A phenylalanine on a loop of the target, a DUF3795 domain-containing protein, meets two helices of a 63-residue minibinder, at a site that also includes arginines and lysines. All structures and binding effects described here come from computation, and only experiments could confirm them.

Target sequence: MTTEYPIKKYPTVACCGLDCGLCPMYYTKGPSKCPGCCGPNFINKHPSCSIITCCVKKSNFETCAECSEFPCSKINKWDKYDSFISHKVSLSNLEIIKEEGIEQFLTQQKRRIELLELMLEEFNEGRSKSFFCIATALLPIDDLEKGLKESKRQIKEEKIDAKDLKAKSKVLKDNLTKLANFKSIELKLKRK

Starting binder: MSRKEELKELLEFAYENEIIDDDIYDFLKKYLDEVGEDELSESEFQEIYIFLKLKIDDYLAKQ

Co-folded model of the target and the binder:
């Protein structure tokens, strides 16, 4: 029996709608790096998943948005509680894919990934990766851009050293948190 | 040692050695403190165990 799933075309979005391209494990250096849903060697990085079995192995779909039964009971129960990435937007991601196509979804996700990579490169003091992953998954793109713009302005105004990652991280995290609070979006993972 | 206790030991080791960040620690700590041993399903155990174990193994390989 093979232990591998077929490789998906777009591993940055899971069969179940999770934003694997915004997951802390996707941005891990080293052997524990997750390749995304059904990416290369995925089975060695992730527990088995009945949604992948149904979606990819049995149906040969890229995501559950292609299924005529969507949203089925299995998918509705799946996004109830967070794991190491937020599950809150999984169902709405699949709805966007179904209604607008996967290319439109990937275009907006690419922008979120670009913003996350910038945050990890320029604002991560070494302990904020999960926070930035959560923020880029849950906040509207316009708010992410506003938070970054205001943070860069504030860093320049206060003459914060470009190498002071602790201070830069705090500025960006505070600004993203303010924007999230204004929208009543909680930037925390929850299992309930 | 119970499964819940095993996960808690892995969690504390990972946090003490800066293998995971504060948000992940707070999330898992709260969950493991609140979940009952009988409420921790096999799939939930494997999800958390594989996450922690893989990251710890990476760390130990670099020593």
């Amino acid at each position: 029996m093979t232990t591998e799933y077929p490789i998906k075309k777009y591993p940055t979005v899971a069969c179940c709608g999770l934003d694997c391209g915004l997951c802390p494990m996707y941005y891990t250096k080293g052997p524990s790096k997750c390749p995304g849903c059904c990416g290369p060697n995925f089975i060695n990085k992730h527990p088995s998943c009945s949604i992948i079995t149904c979606c990819v192995k049995k149906s040969n779909f890229e995501t559950c948005a292609e299924c005529s039964e969507f949203p089925c009971s299995k998918i509705n129960k799946w996004d109830k509680y967070d794991s190491f990435i937020s599950h809150k937007v999984s169902l709405s991601n699949l709805e966007i894919i179904k209604e607008e196509g996967i290319e439109q979804f990937l275009t907006q996700q690419k922008r979120r990934i670009e913003l996350l990579e910038l945050m990890l490169e320029e604002f991560n003091e070494g302990r904020s990766k999960s926070f930035f992953c959560i923020a880029t998954a849950l906040l509207p793109i316009d708010d992410l851009e506003k938070g970054l713009k205001e943070s860069k302005r504030q860093i320049k105004e206060e003459k914060i050293d470009a190498k002071d990652l602790k201070a830069k991280s705090k500025v960006l995290k505070d600004n993203l948190t303010k924007l999230a609070n204004f929208k009543s979006i909680e930037l925390k993972l929850k299992r309930k | 040692m119970s499964r819940k206790e095993e996960l808690k030991e892995l969690l504390e080791f990972a946090y003490e050695n800066e293998i995971i960040d504060d948000d992940i620690y707070d999330f898992l700590k709260k969950y493991l403190d609140e979940v009952g041993e009988d409420e921790l399903s096999e799939s939930e155990f494997q999800e958390i165990y594989i996450f922690l174990k893989l990251k710890i193994d990476d760390y130990l390989a670099k020593q």

That phenylalanine is the target's F84, and the binder meets it with L28 on helix 2 and with E47 and F51 on helix 3. Every replacement is made in the binder, and each variant is built from and compared with the incumbent, the best design so far.

What happens when Y31W on helix 2 is paired with D58Y on helix 3? The pair is predicted to destabilize the complex severely. In the incumbent, Y31 rests against the target's R191, while D58 lies against the target's P31 and S32, hydrogen bonding to the serine's backbone and side chain. The variant cannot be placed reliably on the target. A bulky tyrosine may be unable to reproduce the aspartate's bonds, but either replacement could be responsible, and neither is kept.

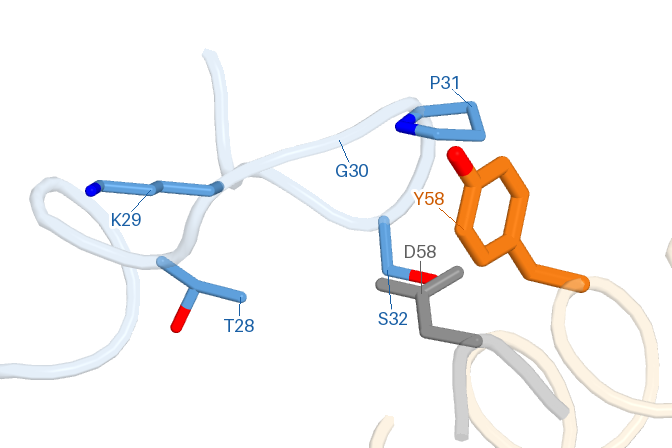
D58Y, with the old side chain in gray, the new one in orange, and target residues including G30, P31 and S32 in blue. In every panel, a dashed line is a polar contact in that particular model; the text goes by what most predictions agree on, which may be fewer bonds.

How does D21Y, in the loop before helix 2, fare alone? It is expected to hurt, so D21 stays. The aspartate sits against the target's R127 and S130 and hydrogen bonds to the S130 backbone. With tyrosine, the binding geometry is uncertain. A small, negatively charged side chain plausibly suits this spot beside an arginine better than a large neutral ring.

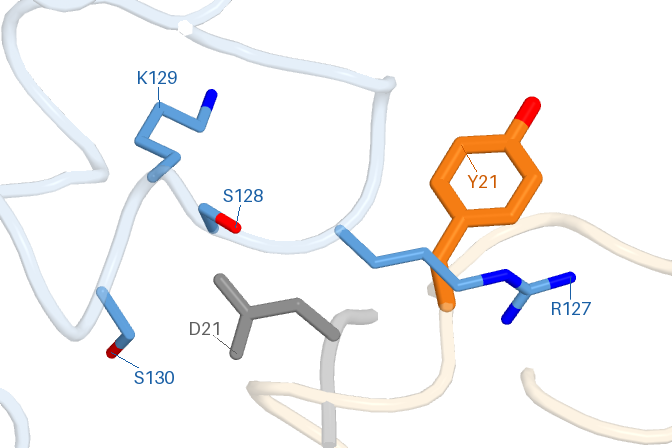
D21Y beside the target's R127, S128, K129 and S130.

Does moving a methyl branch, through I50L on helix 3, matter? Predicted stability is essentially unchanged. I50 contacts the target's P47, and leucine reaches H46 as well. Elsewhere, the binder's D21 gains a hydrogen bond to the target's S130. These additions bring no evident benefit, and the incumbent keeps its isoleucine.

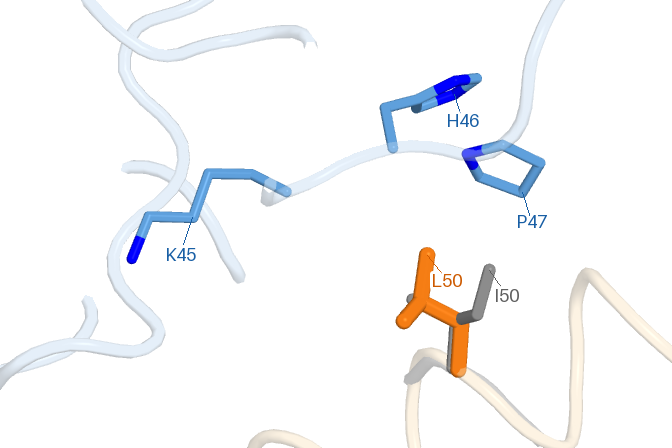
I50L with the target's K45, H46 and P47.

What follows from combining I24Y and Y31H on helix 2 with E47G on helix 3? Together they are expected to hurt badly, and all are discarded. In the incumbent, I24 touches the target's S130, Y31 its R191, and E47 both its F84 and, through a salt bridge, its R191. No dependable arrangement emerges for the variant. Glycine cannot make that salt bridge and tends to loosen helices, while tyrosine might crowd position 24, but these effects cannot be separated.

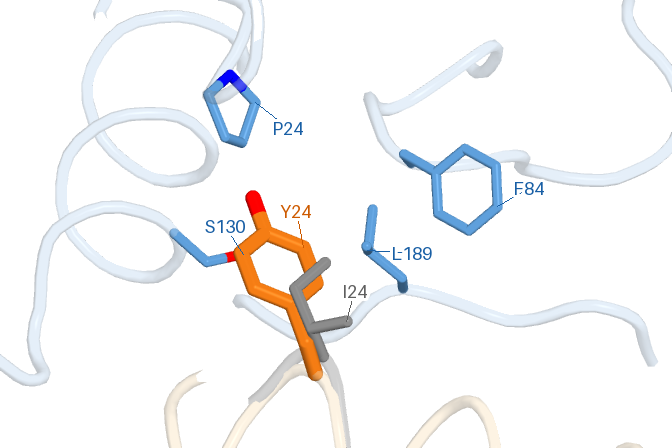
I24Y, with the variant laid onto the earlier design's pose, near the target's P24, F84, S130 and L189.

What does D23L do on helix 2? It is predicted to stabilize the complex, and this variant becomes the incumbent. The aspartate only grazes the target's S130 and F131, whereas leucine settles against both and also against the target's L189. The likely reason is that phenylalanine and leucine offer a nonpolar surface, which a hydrocarbon side chain can cover without the cost of stripping water from a charge. The binder's D21 also gains a hydrogen bond to the target's S130, while its I50 loses contact with the target's P47.

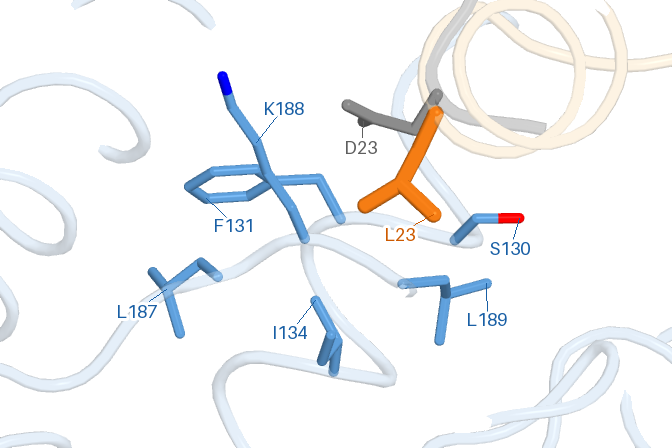
D23L among target residues including S130, F131, I134 and L189.

How do L28M on helix 2 and K62F near the end of helix 3 compare with the incumbent? They are expected to hurt and are dropped. Methionine, like leucine, contacts the target's F84, and position 62 goes from brushing the target's K29 to resting on its P31. However, the binder's F27 and E47 both lose contact with F84. Disturbed packing around that ring may outweigh the new contact, though neither replacement is tested alone.

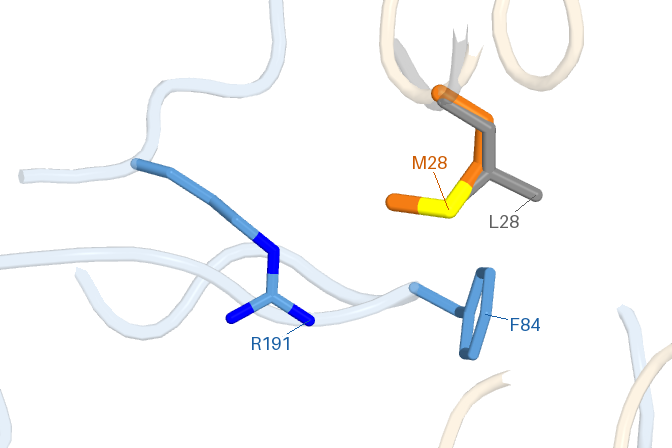
L28M next to the target's F84 and R191.

Suppose Y31F is combined with E47T: what changes? The prediction is a less stable complex, so both original residues remain. Without its hydroxyl, the ring at position 31 no longer holds steadily against the target's R191. Threonine gives up the glutamate's salt bridge to R191 and its contact with the target's F84, merely skimming the target's P47. The binder's F27 loses F84 too. The combined losses around the arginine and phenylalanine offer a reasonable explanation.

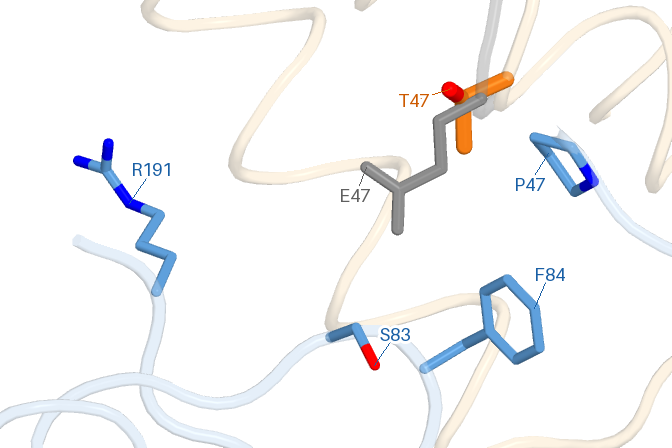
E47T with the target's P47, S83, F84 and R191.

What about F51W and D58L, both on helix 3? Strong destabilization is predicted, and the incumbent stands. F51 lies against the target's M25 and F84, and D58 hydrogen bonds to its S32. The variant's placement is too uncertain to assign new contacts. Tryptophan may be too large for the space, and a leucine side chain cannot hydrogen bond, so either could contribute.

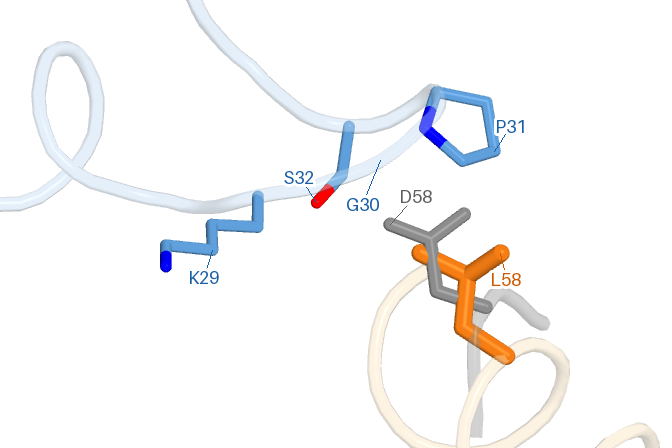
D58L alongside the target's K29, G30, P31 and S32.

How does the complex respond to F27Y on helix 2 together with D58K? This pair is expected to hurt greatly and is set aside. F27 has broad contact with the target's S83, F84, L189, K190 and R191, but the variant has no trustworthy bound structure for comparison. Lysine reverses the charge at position 58 and cannot accept hydrogen bonds from the target's S32, which could explain the result. The pair does not reveal what F27Y does by itself.

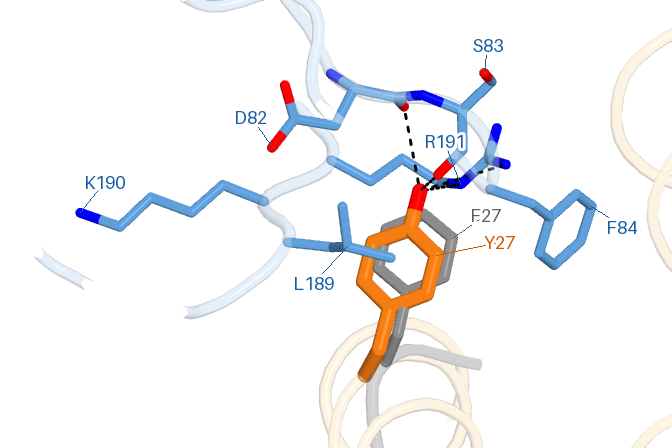
F27Y amid the target's D82, S83, F84, L189, K190 and R191.

What is the effect of E18S, in the loop after helix 1, plus D58E? The variant is predicted to destabilize the complex and is not kept. Serine trades the salt bridge between E18 and the target's R127 for a hydrogen bond. Glutamate at 58 preserves the aspartate's contacts with the target's P31 and S32, hydrogen bonds included, although the binder's K55 loses its bond to the target's T28. The missing charge pair or the longer reach at 58 might account for the decline.

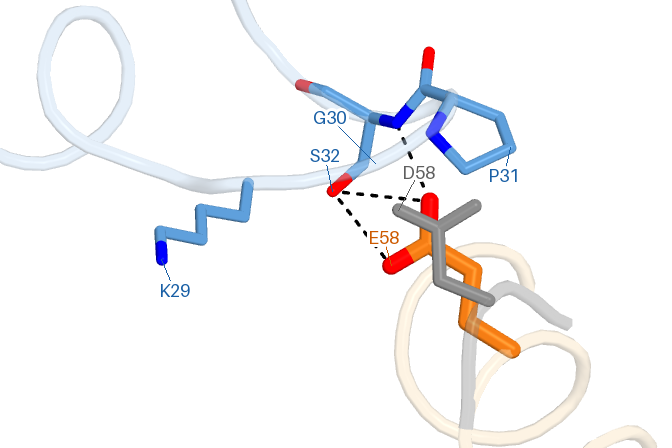
D58E near the target's K29, G30, P31 and S32.

Where do L23K and F27Y, joined by E44Q on helix 3, leave the design? They are expected to hurt severely, so none carries forward. In the incumbent, L23 covers the target's S130, F131 and L189, F27 shares L189, and E44 scarcely reaches the target's R191. How the variant would sit is unresolved. Returning a charge to the nonpolar patch is a plausible cause, consistent with D23L, though L23K is not isolated here.

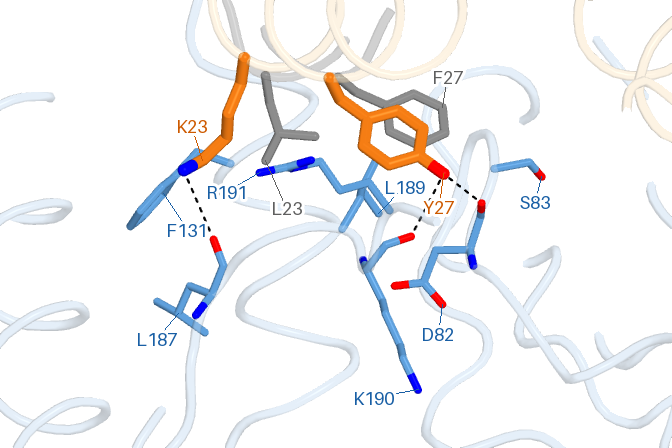
F27Y and L23K with target residues including S83, F131, L189 and R191.

What comes of E18D in the loop and K55Q on helix 3? The pair is expected to help, and both enter the incumbent. The shorter acid retains the salt bridge to the target's R127. Glutamine keeps the lysine's contact with the target's M25 and loses its hydrogen bond to T28, but also removes a positive charge close to the target's K129. The binder's I48 and I50 gain contacts with the target's F84 and P47, respectively. Relief of repulsion is a sensible interpretation, although the credit belongs to the pair.

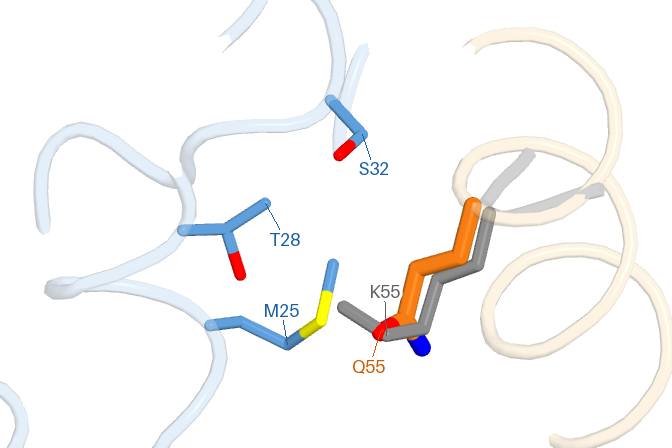
K55Q beside the target's M25, T28 and S32.

How do F27Y and E34K on helix 2 behave with I50M on helix 3? They are predicted to stabilize the complex, and all three are carried forward. Tyrosine keeps the phenylalanine's packing and adds hydrogen bonds to the target's R191 and to the backbone of its D82 and S83. Position 34, previously without a steady partner, now hydrogen bonds to the backbone of the target's K192. Flexible methionine extends from the target's P47 to K45 and H46, and the binder's D58 picks up the target's G30. Any of these gains may matter. The result also suggests that the earlier F27Y variants suffered from their accompanying replacements.

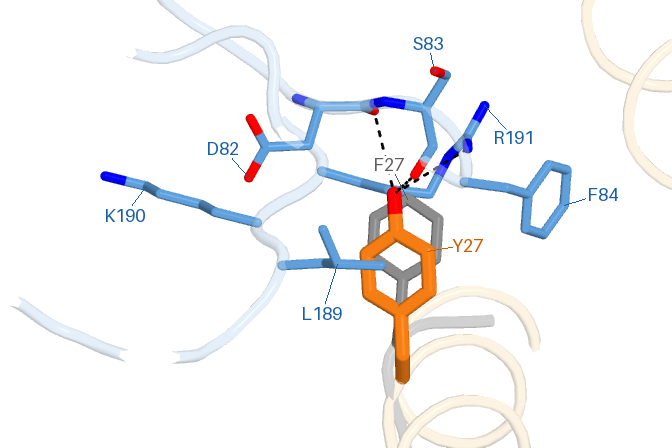
F27Y with the target's D82 to F84 and L189 to R191.

What does Y27W do on its own? It is expected to hurt, so tyrosine stays. Tryptophan still lies against the target's S83, F84, L189 and R191, but loses the K190 contact and the hydrogen bonds to D82, S83 and R191. A well-placed hydroxyl appears more valuable here than a larger ring.

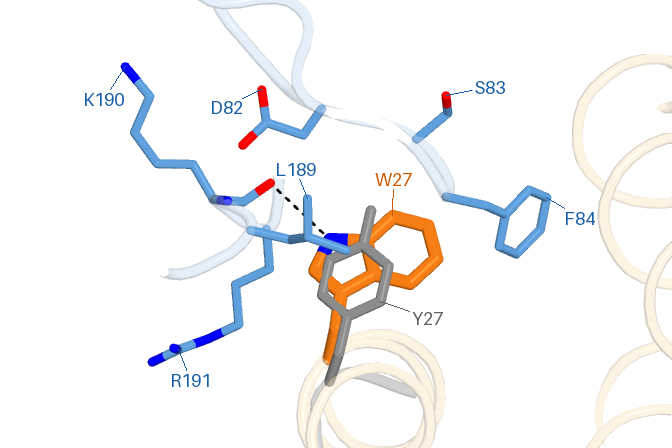
Y27W among the target's D82, S83, F84, L189, K190 and R191.

How does the loop replacement D21H fare? It is predicted to destabilize the complex substantially and is rejected. Histidine remains against the target's R127 but loses the aspartate's hydrogen bonds to the backbone and side chain of the target's S130. Taken with D21Y, this suggests that a compact carboxylate fits here in a way that even polar rings cannot.

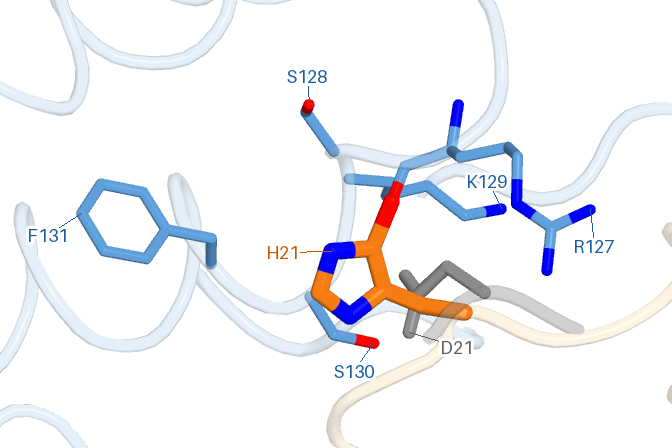
D21H beside the target's stretch from R127 to F131.

What results from Y15F on helix 1 with E44N on helix 3? The pair is expected to make little difference, and the incumbent is retained. Removing the hydroxyl at 15 costs a hydrogen bond to the target's R127, leaving only a glancing contact. Asparagine gains a hydrogen bond to the target's R191, where glutamate only brushed R191 and K192. The loss and gain may cancel, or both may be minor.

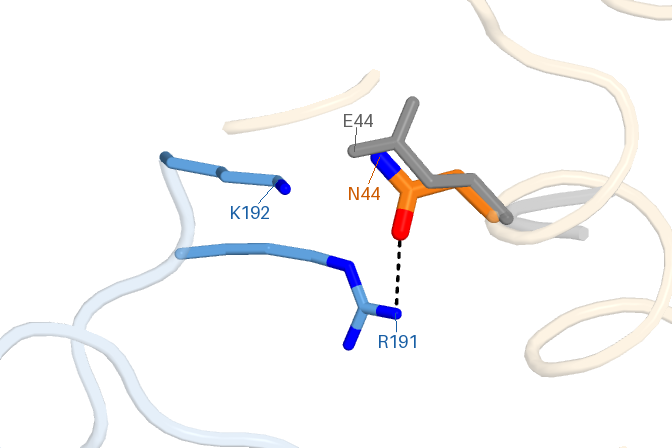
E44N with the target's R191 and K192.

The best design overall carries E18D, D23L, F27Y, E34K, I50M and K55Q. It is predicted to form a far more stable complex than the starting binder, and its interface is modelled with confidence.

Final binder: MSRKEELKELLEFAYENDIIDDLIYDYLKKYLDKVGEDELSESEFQEIYMFLKLQIDDYLAKQ

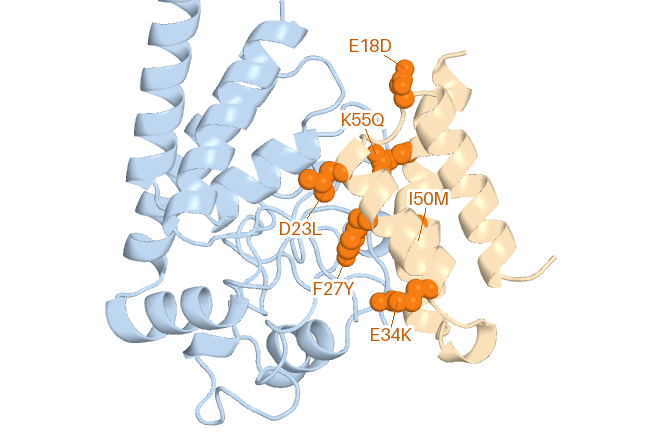
The whole final complex, with the target in pale blue, the binder in pale orange and the side chains that differ from the start as orange spheres.

The predictions favor a binder that meets the target's R127 with acids at positions 18, 21 and 22, particularly an aspartate at 21 that also hydrogen bonds to the target's S130. They favor a nonpolar side chain such as leucine at 23, covering the target's F131, I134 and L189, and tyrosine over tryptophan at 27, combining ring packing with hydrogen bonds. Single replacements support the choices at 21, 23 and 27 directly.

The other preferences rest on modelled contacts and combined replacements. The binder's L28, E47, I48 and F51 surround the target's F84, while its Y31 and E47 hold the target's R191. Aspartate at 58 bonds to the target's S32, and neutral glutamine at 55, lysine at 34 and methionine at 50 all belong to favorable combinations. The predictions argue against rings at 21, charge at 23, a positive side chain near the target's K129, and changes that sacrifice the packing around F84, the salt bridges to the arginines or the hydrogen bonds to the serines.